# A minibinder against a type IV Mrr restriction endonuclease domain

The target was the restriction endonuclease type IV Mrr domain-containing protein from Domibacillus.

Target sequence: MPISLDRLKVPDEFVLTQEEVIEAVTDYFIKHGWTVQIEAASGGHDLVADKQEWNAYIKCKGSRGKRQQEGMVYDNTQLRGNTGDQIEKLIRAQGEAENPSLFIMANPGLDRMKWVVSKLETGLDKLDIIRMWIYPDRTIKWDIPAHLLRIARKLGIEKN

Starting binder: MSKEEILEKYIRELRVVVRTYESIVRIKKEDGDSEDGKEIIKFLLKWIIKFIERAKELAEELQ

Predicted structure:
């Protein structure tokens, strides 16, 4: 159930739609030498990026729905559901991938989103799931499982 | 899944195994002594094992 920003205990710092997150992610990966394909959600992947023999599977969510009235955002239940959907689809991609691959969940870098994801941090690290945080100015912040840092950087991820 | 479909998938999996092996060889040549190269090779070894196991399962279905 969407909620008005005025009814949050602490208003979200900003609002991004899924489409805005997808656009920022696409621009980032193209800038860093990847070829990006945008897939319909029905296939279980929002973006698949290719670089040489490597793949990146990226599942993107926003903080509000595209059709929601301005000033409305996802409530905490919807954010948790969206996070669960991202993780399920990334785990499916891990079983289907036909190249050595990275698996990325991309979300707006809001405190509410970070709080939801922080409860899963240890599990996400064990599942080899990278967290990509998107800001309105196209700033990108990363939380990368330690054992994936070197390969990610070599492939242009976390590169300045 | 038909035997023809299983065979096609098996052949694809073998190509993936070969491609991953070629990546390991290339990185070992270019960067094999560095900590970065060692970690990348470790990552690729995990993936090639996974691809080999998928291929083995498909081969068993063909018998």

All structures and effects on binding here are a prediction model's estimates, presumably reasonable but never measured.

## Around target Glu53 and Arg150

The first mutant changed binder Ser23 to Arg in helix 1, where the serine hydrogen-bonded to and lay against target Glu53. The substitution was predicted to be beneficial. Arg23 formed a salt bridge with Glu53 and a hydrogen bond to its backbone, probably outweighing some packing lost elsewhere. This mutant became the parent, the design on which further substitutions were made.

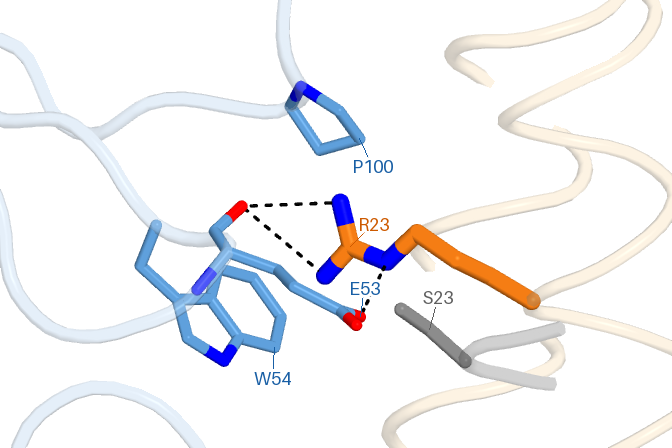
Binder Ser23 to Arg near target Glu53, Trp54 and Pro100, with the old side chain gray, the new one orange and target residues blue. The close-ups each come from a single predicted structure, whose polar contacts are dashed; some don't hold up in repeat predictions, and the text doesn't count them.

In helix 2, binder Glu39, which rested against target Arg150 and Ile151, was changed to Thr. The prediction was strongly deleterious, and the parent was kept. No reliable binding mode emerged, perhaps because a negative charge beside Arg150 helped position the helix.

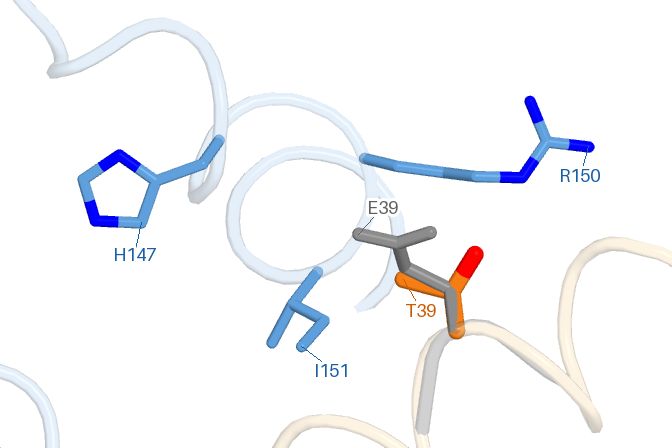
Binder Glu39 to Thr, superimposed near target His147, Arg150 and Ile151.

## The faces of both binder helices

One mutant combined Val16 to Ile, Arg26 to Lys, Glu39 to Gln and Arg54 to Ile. The original residues had, respectively, touched target Glu98, paired with Glu53, lain against Arg150 and Ile151, and hydrogen-bonded to the backbone of Gln94, Gly95 and Ala97. The set was predicted to be highly deleterious. The model could not place the binder with confidence, and no single substitution could be blamed.

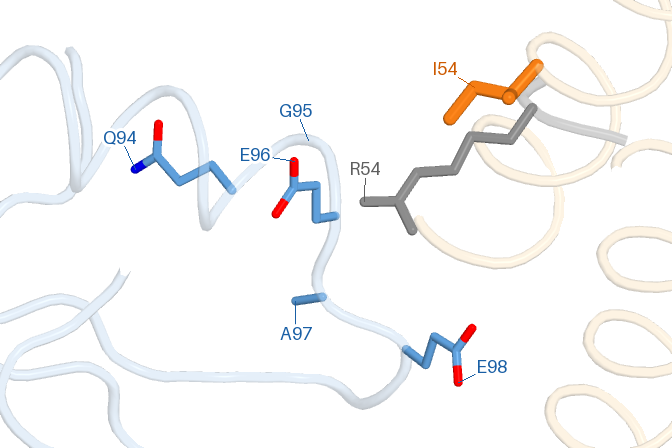
Binder Arg54 to Ile, superimposed near target Gln94, Gly95 and Ala97.

Binder Arg12 to Ser, Lys28 to Gln, Ile40 to Glu and Phe43 to Tyr came next. Arg12 had formed a salt bridge with target Glu98, while Lys28 had no steady partner. Ile40 had touched target Trp54 and Lys154, and Phe43 had met Trp54, Pro100, Leu148 and Ile151. A strongly deleterious effect was predicted. The binder docked differently, with its Glu40 on target Ala40, its Tyr43 on target Ile38 and Ser12 unengaged. These contacts did not reveal why it moved.

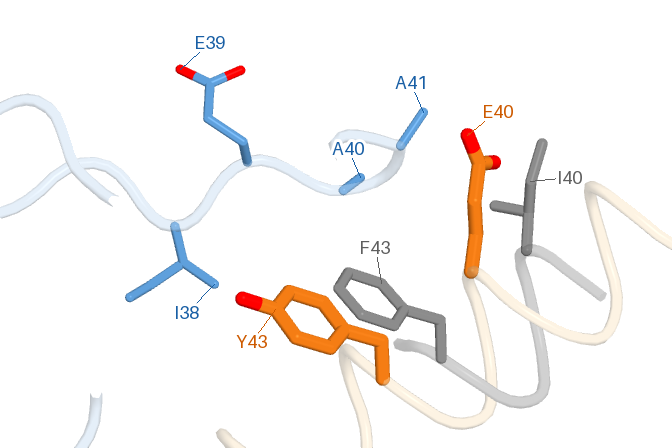
Binder Phe43 to Tyr and Ile40 to Glu, superimposed near target Ile38 and Ala40.

Binder Arg23, the partner of target Glu53, was changed to Asn. This was predicted to be severely deleterious. The binder adopted another orientation, with Asn23 against target Leu127. Losing the charge pair may have contributed, but was an incomplete explanation, since the uncharged serine had also engaged Glu53.

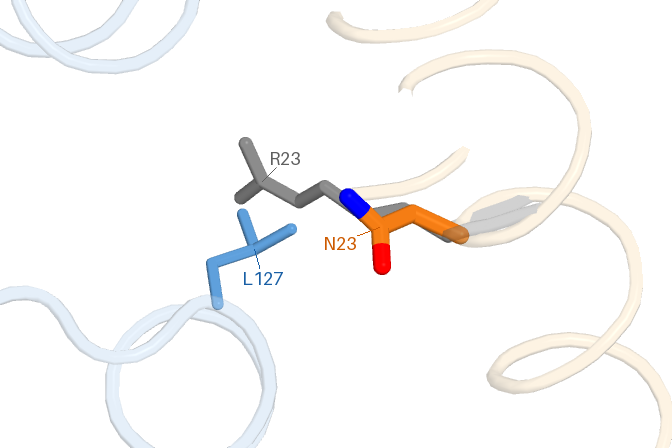
Binder Arg23 to Asn, superimposed near target Leu127.

Another mutant carried Arg19 to Phe, Arg26 to Gln, Glu35 to Ala and Ile40 to Tyr. In the parent, Arg19 hydrogen-bonded to target Asn99 and the Glu98 backbone, Arg26 paired with Glu53, Glu35 grazed Arg150, and Ile40 met Trp54 and Lys154. The combination was predicted to be very deleterious. Its placement was uncertain, possibly because helix 1 had lost two polar anchors together.

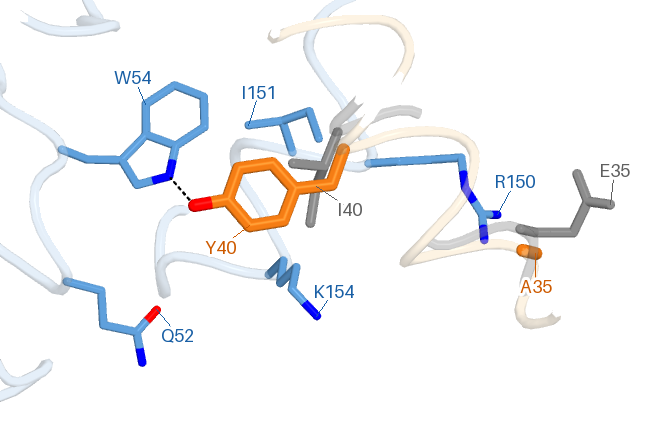
Binder Ile40 to Tyr and Glu35 to Ala near target Trp54, Arg150 and Lys154.

## The target segment from Gln94 to Phe103

Binder Arg54, which hydrogen-bonded to the backbone of target Gln94, Gly95 and Ala97, was changed to Asn. The predicted effect was sharply deleterious, and no dependable complex resulted. Asparagine can donate hydrogen bonds, but probably lacked the reach and charge that suit arginine to the exposed carbonyls at a helix end.

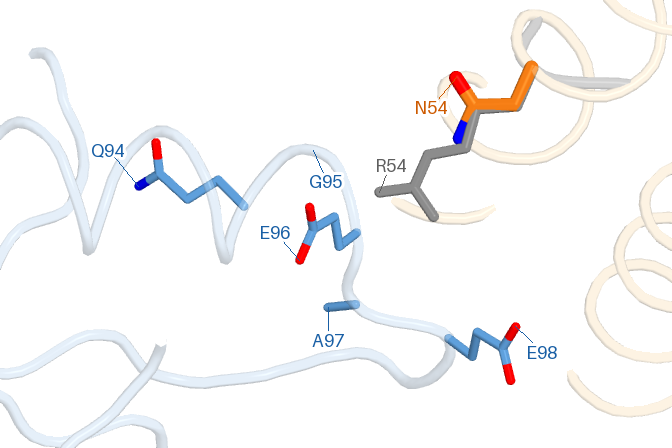
Binder Arg54 to Asn, superimposed near target Gln94, Gly95 and Ala97.

Binder Arg54 to Thr replaced the same backbone-binding side chain with a small hydroxyl-bearing one. It too was predicted to be strongly deleterious. The binder shifted and Thr54 merely brushed target Arg92, suggesting that the arginine had held the helix in register.

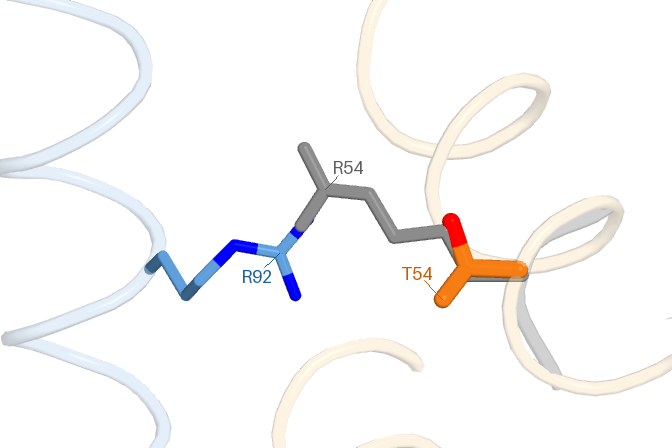
Binder Arg54 to Thr, superimposed near target Arg92.

Binder Arg19 to His, Glu35 to Asp, Trp47 to Tyr and Phe51 to Met were then combined. Arg19 had bonded to target Glu98 and Asn99, and Glu35 had skimmed Arg150. Trp47 had covered target Ala97, Pro100, Ser101 and Phe103, and Phe51 had covered Glu98 through Pro100. The prediction was heavily deleterious, with no trustworthy arrangement of the chains. Three substitutions altered contacts with one target loop and may have loosened it from the binder.

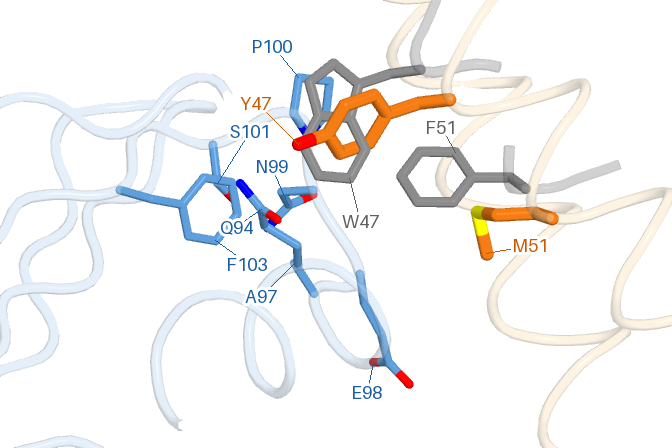
Binder Trp47 to Tyr and Phe51 to Met, superimposed near target Ala97 through Ser101 and Phe103.

Binder Arg54 to Phe offered an aromatic ring to the target backbone around Gly95 that the arginine had bound. This was predicted to be highly deleterious. Phe54 found no lasting partner, binder Arg19 lost target Asn99, and binder Phe43 lost Pro100. Bulk apparently could not replace hydrogen-bond donors.

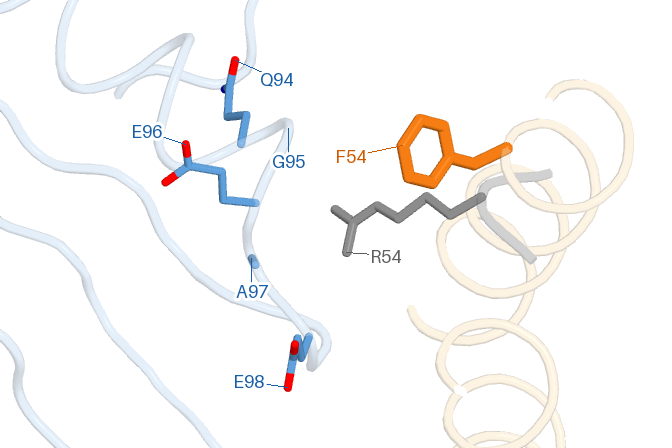
Binder Arg54 to Phe near target Gln94, Gly95 and Ala97.

## The target Trp54 patch and binder helix 1

Binder Phe43, lying against target Trp54, Pro100, Leu148 and Ile151, was changed to Tyr alone. The substitution was predicted to be strongly beneficial, and the mutant became the parent. Tyr43 kept all those contacts except Pro100 and hydrogen-bonded to the backbone of target Ser101, while binder Asp36 and Glu39 gained packing around target His147 to Arg150. The hydroxyl probably fixed the ring in place while preserving its hydrophobic fit. Its earlier appearance among other substitutions had concealed this value.

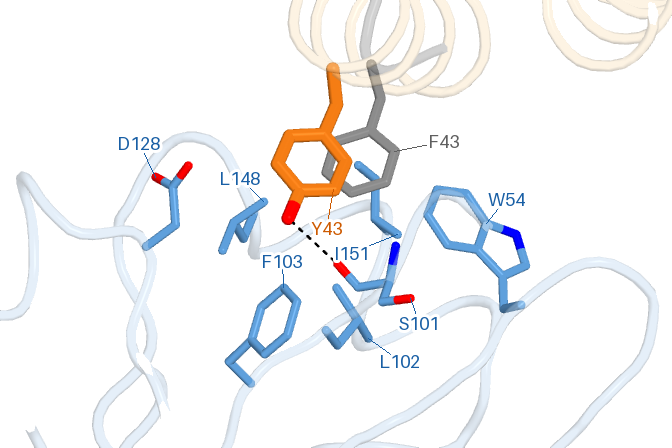
Binder Phe43 to Tyr near target Trp54, Ser101, Leu148 and Ile151.

Binder Tyr21, a helix 1 residue without steady target contact, was changed to Val. The predicted effect was neutral, so the parent stayed. Val21 likewise remained off the interface, and a new salt bridge between binder Asp31 and target Lys154 brought no evident advantage.

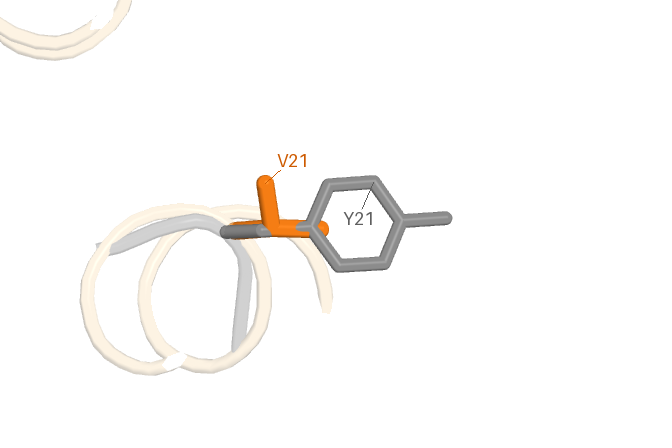
Binder Tyr21 to Val, with no target residue close enough to draw.

The next mutant joined Val16 to Asn, Arg23 to Tyr, Asp36 to Trp and Arg54 to His. Val16 had only grazed target Glu98, while Arg23 paired with Glu53, Asp36 paired with Arg150, and Arg54 bound the backbone around Gly95. Together they were predicted to be severely deleterious. No convincing complex formed, consistent with the earlier sensitivity of binder positions 23 and 54.

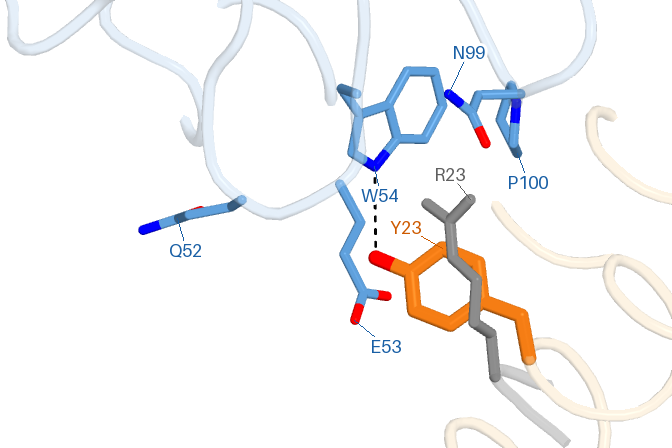
Binder Arg23 to Tyr near target Glu53, Trp54 and Pro100.

## The target Glu98 loop and Arg150 helix

Binder Val16 to Phe, Glu35 to Ala, Glu39 to Asp and Phe51 to Tyr were made together. Val16 had brushed target Glu98, Glu35 had touched Arg150, and Phe51 had covered Glu98 through Pro100. Glu39 had formed a salt bridge with Arg150 and hydrogen bonds to the backbone of target Leu149 through Ile151. The set was predicted to be neutral and was not carried forward. Phe16 lay against Glu98, Tyr51 bonded to its backbone, and Ala35 still touched Arg150. Asp39 retained only the salt bridge, so gains and losses may have cancelled.

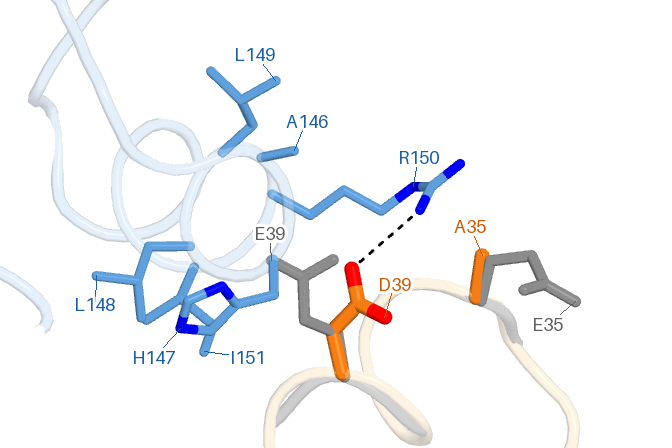
Binder Glu39 to Asp and Glu35 to Ala near target His147 through Ile151.

A related mutant combined Val16 to Tyr, Glu35 to Pro, Glu39 to Asp and Ile40 to Glu. The first three original residues had the contacts just described, and Ile40 had touched target Ile151 and Lys154. The predicted effect was beneficial, making this the new parent. Tyr16 rested on target Glu98, Pro35 touched Arg150, and Asp39 paired with Arg150. Glu40 lay against target Trp54 and formed a salt bridge with Lys154. Matching both positive charges may have helped, although no substitution was isolated.

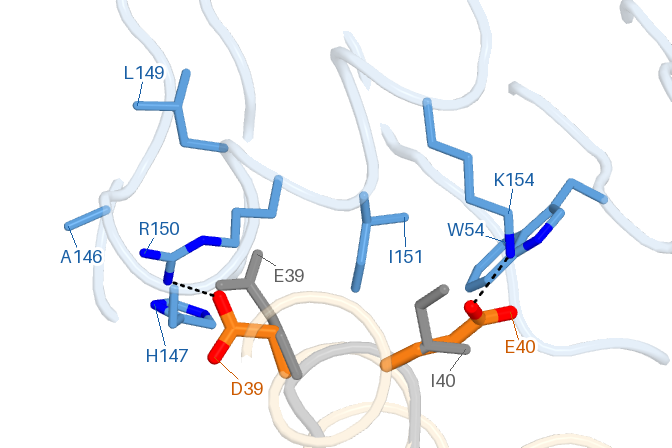
Binder Glu39 to Asp and Ile40 to Glu near target Trp54, Arg150 and Lys154.

Binder Phe51, spread over target Glu98, Asn99 and Pro100, was changed to Met alone. This was predicted to be strongly deleterious, leaving the binder's position unresolved. Since tyrosine had been tolerated here within a combination, the loop probably favored a flat ring over a flexible chain.

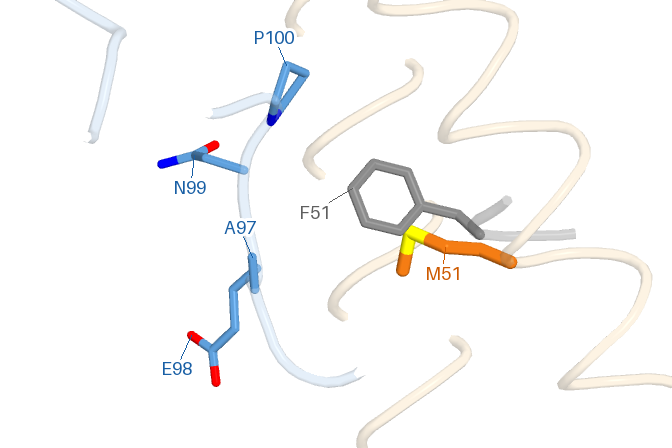
Binder Phe51 to Met, superimposed near target Glu98, Asn99 and Pro100.

## The interface as a whole

The best design carried Ser23 to Arg, Phe43 to Tyr, Val16 to Tyr, Glu35 to Pro, Glu39 to Asp and Ile40 to Glu. Together these were predicted to be strongly beneficial relative to the start, with a confidently modelled interface.

Final binder: MSKEEILEKYIRELRYVVRTYERIVRIKKEDGDSPDGKDEIKYLLKWIIKFIERAKELAEELQ

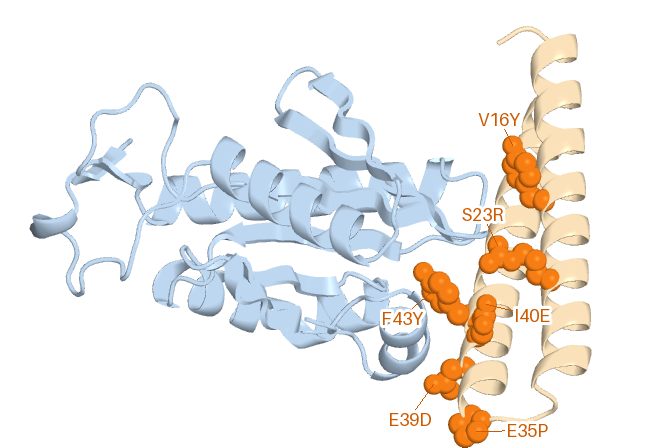
The final complex, with the target pale blue, the binder pale orange and side chains differing from the start as orange spheres.

The predictions favored an aromatic core on binder helix 2: Tyr43 against target Trp54, Leu148 and Ile151 with its hydroxyl on the Ser101 backbone, and Trp47 and Phe51 over the Pro100 loop. Around it they favored binder Arg54 on the backbone near target Gly95, Arg23 at Glu53, and acidic residues at binder positions 36, 39 and 40 facing target Arg150 and Lys154. Binder Arg19 and Arg26 kept their polar contacts but, like Asp36, Glu40 and Trp47, were never tested alone. Binder positions 16, 21 and 35 appeared more permissive. The changes to avoid, by these predictions, were replacing Arg54, putting Asn at 23, removing the charge at 39 and giving up the ring at 51.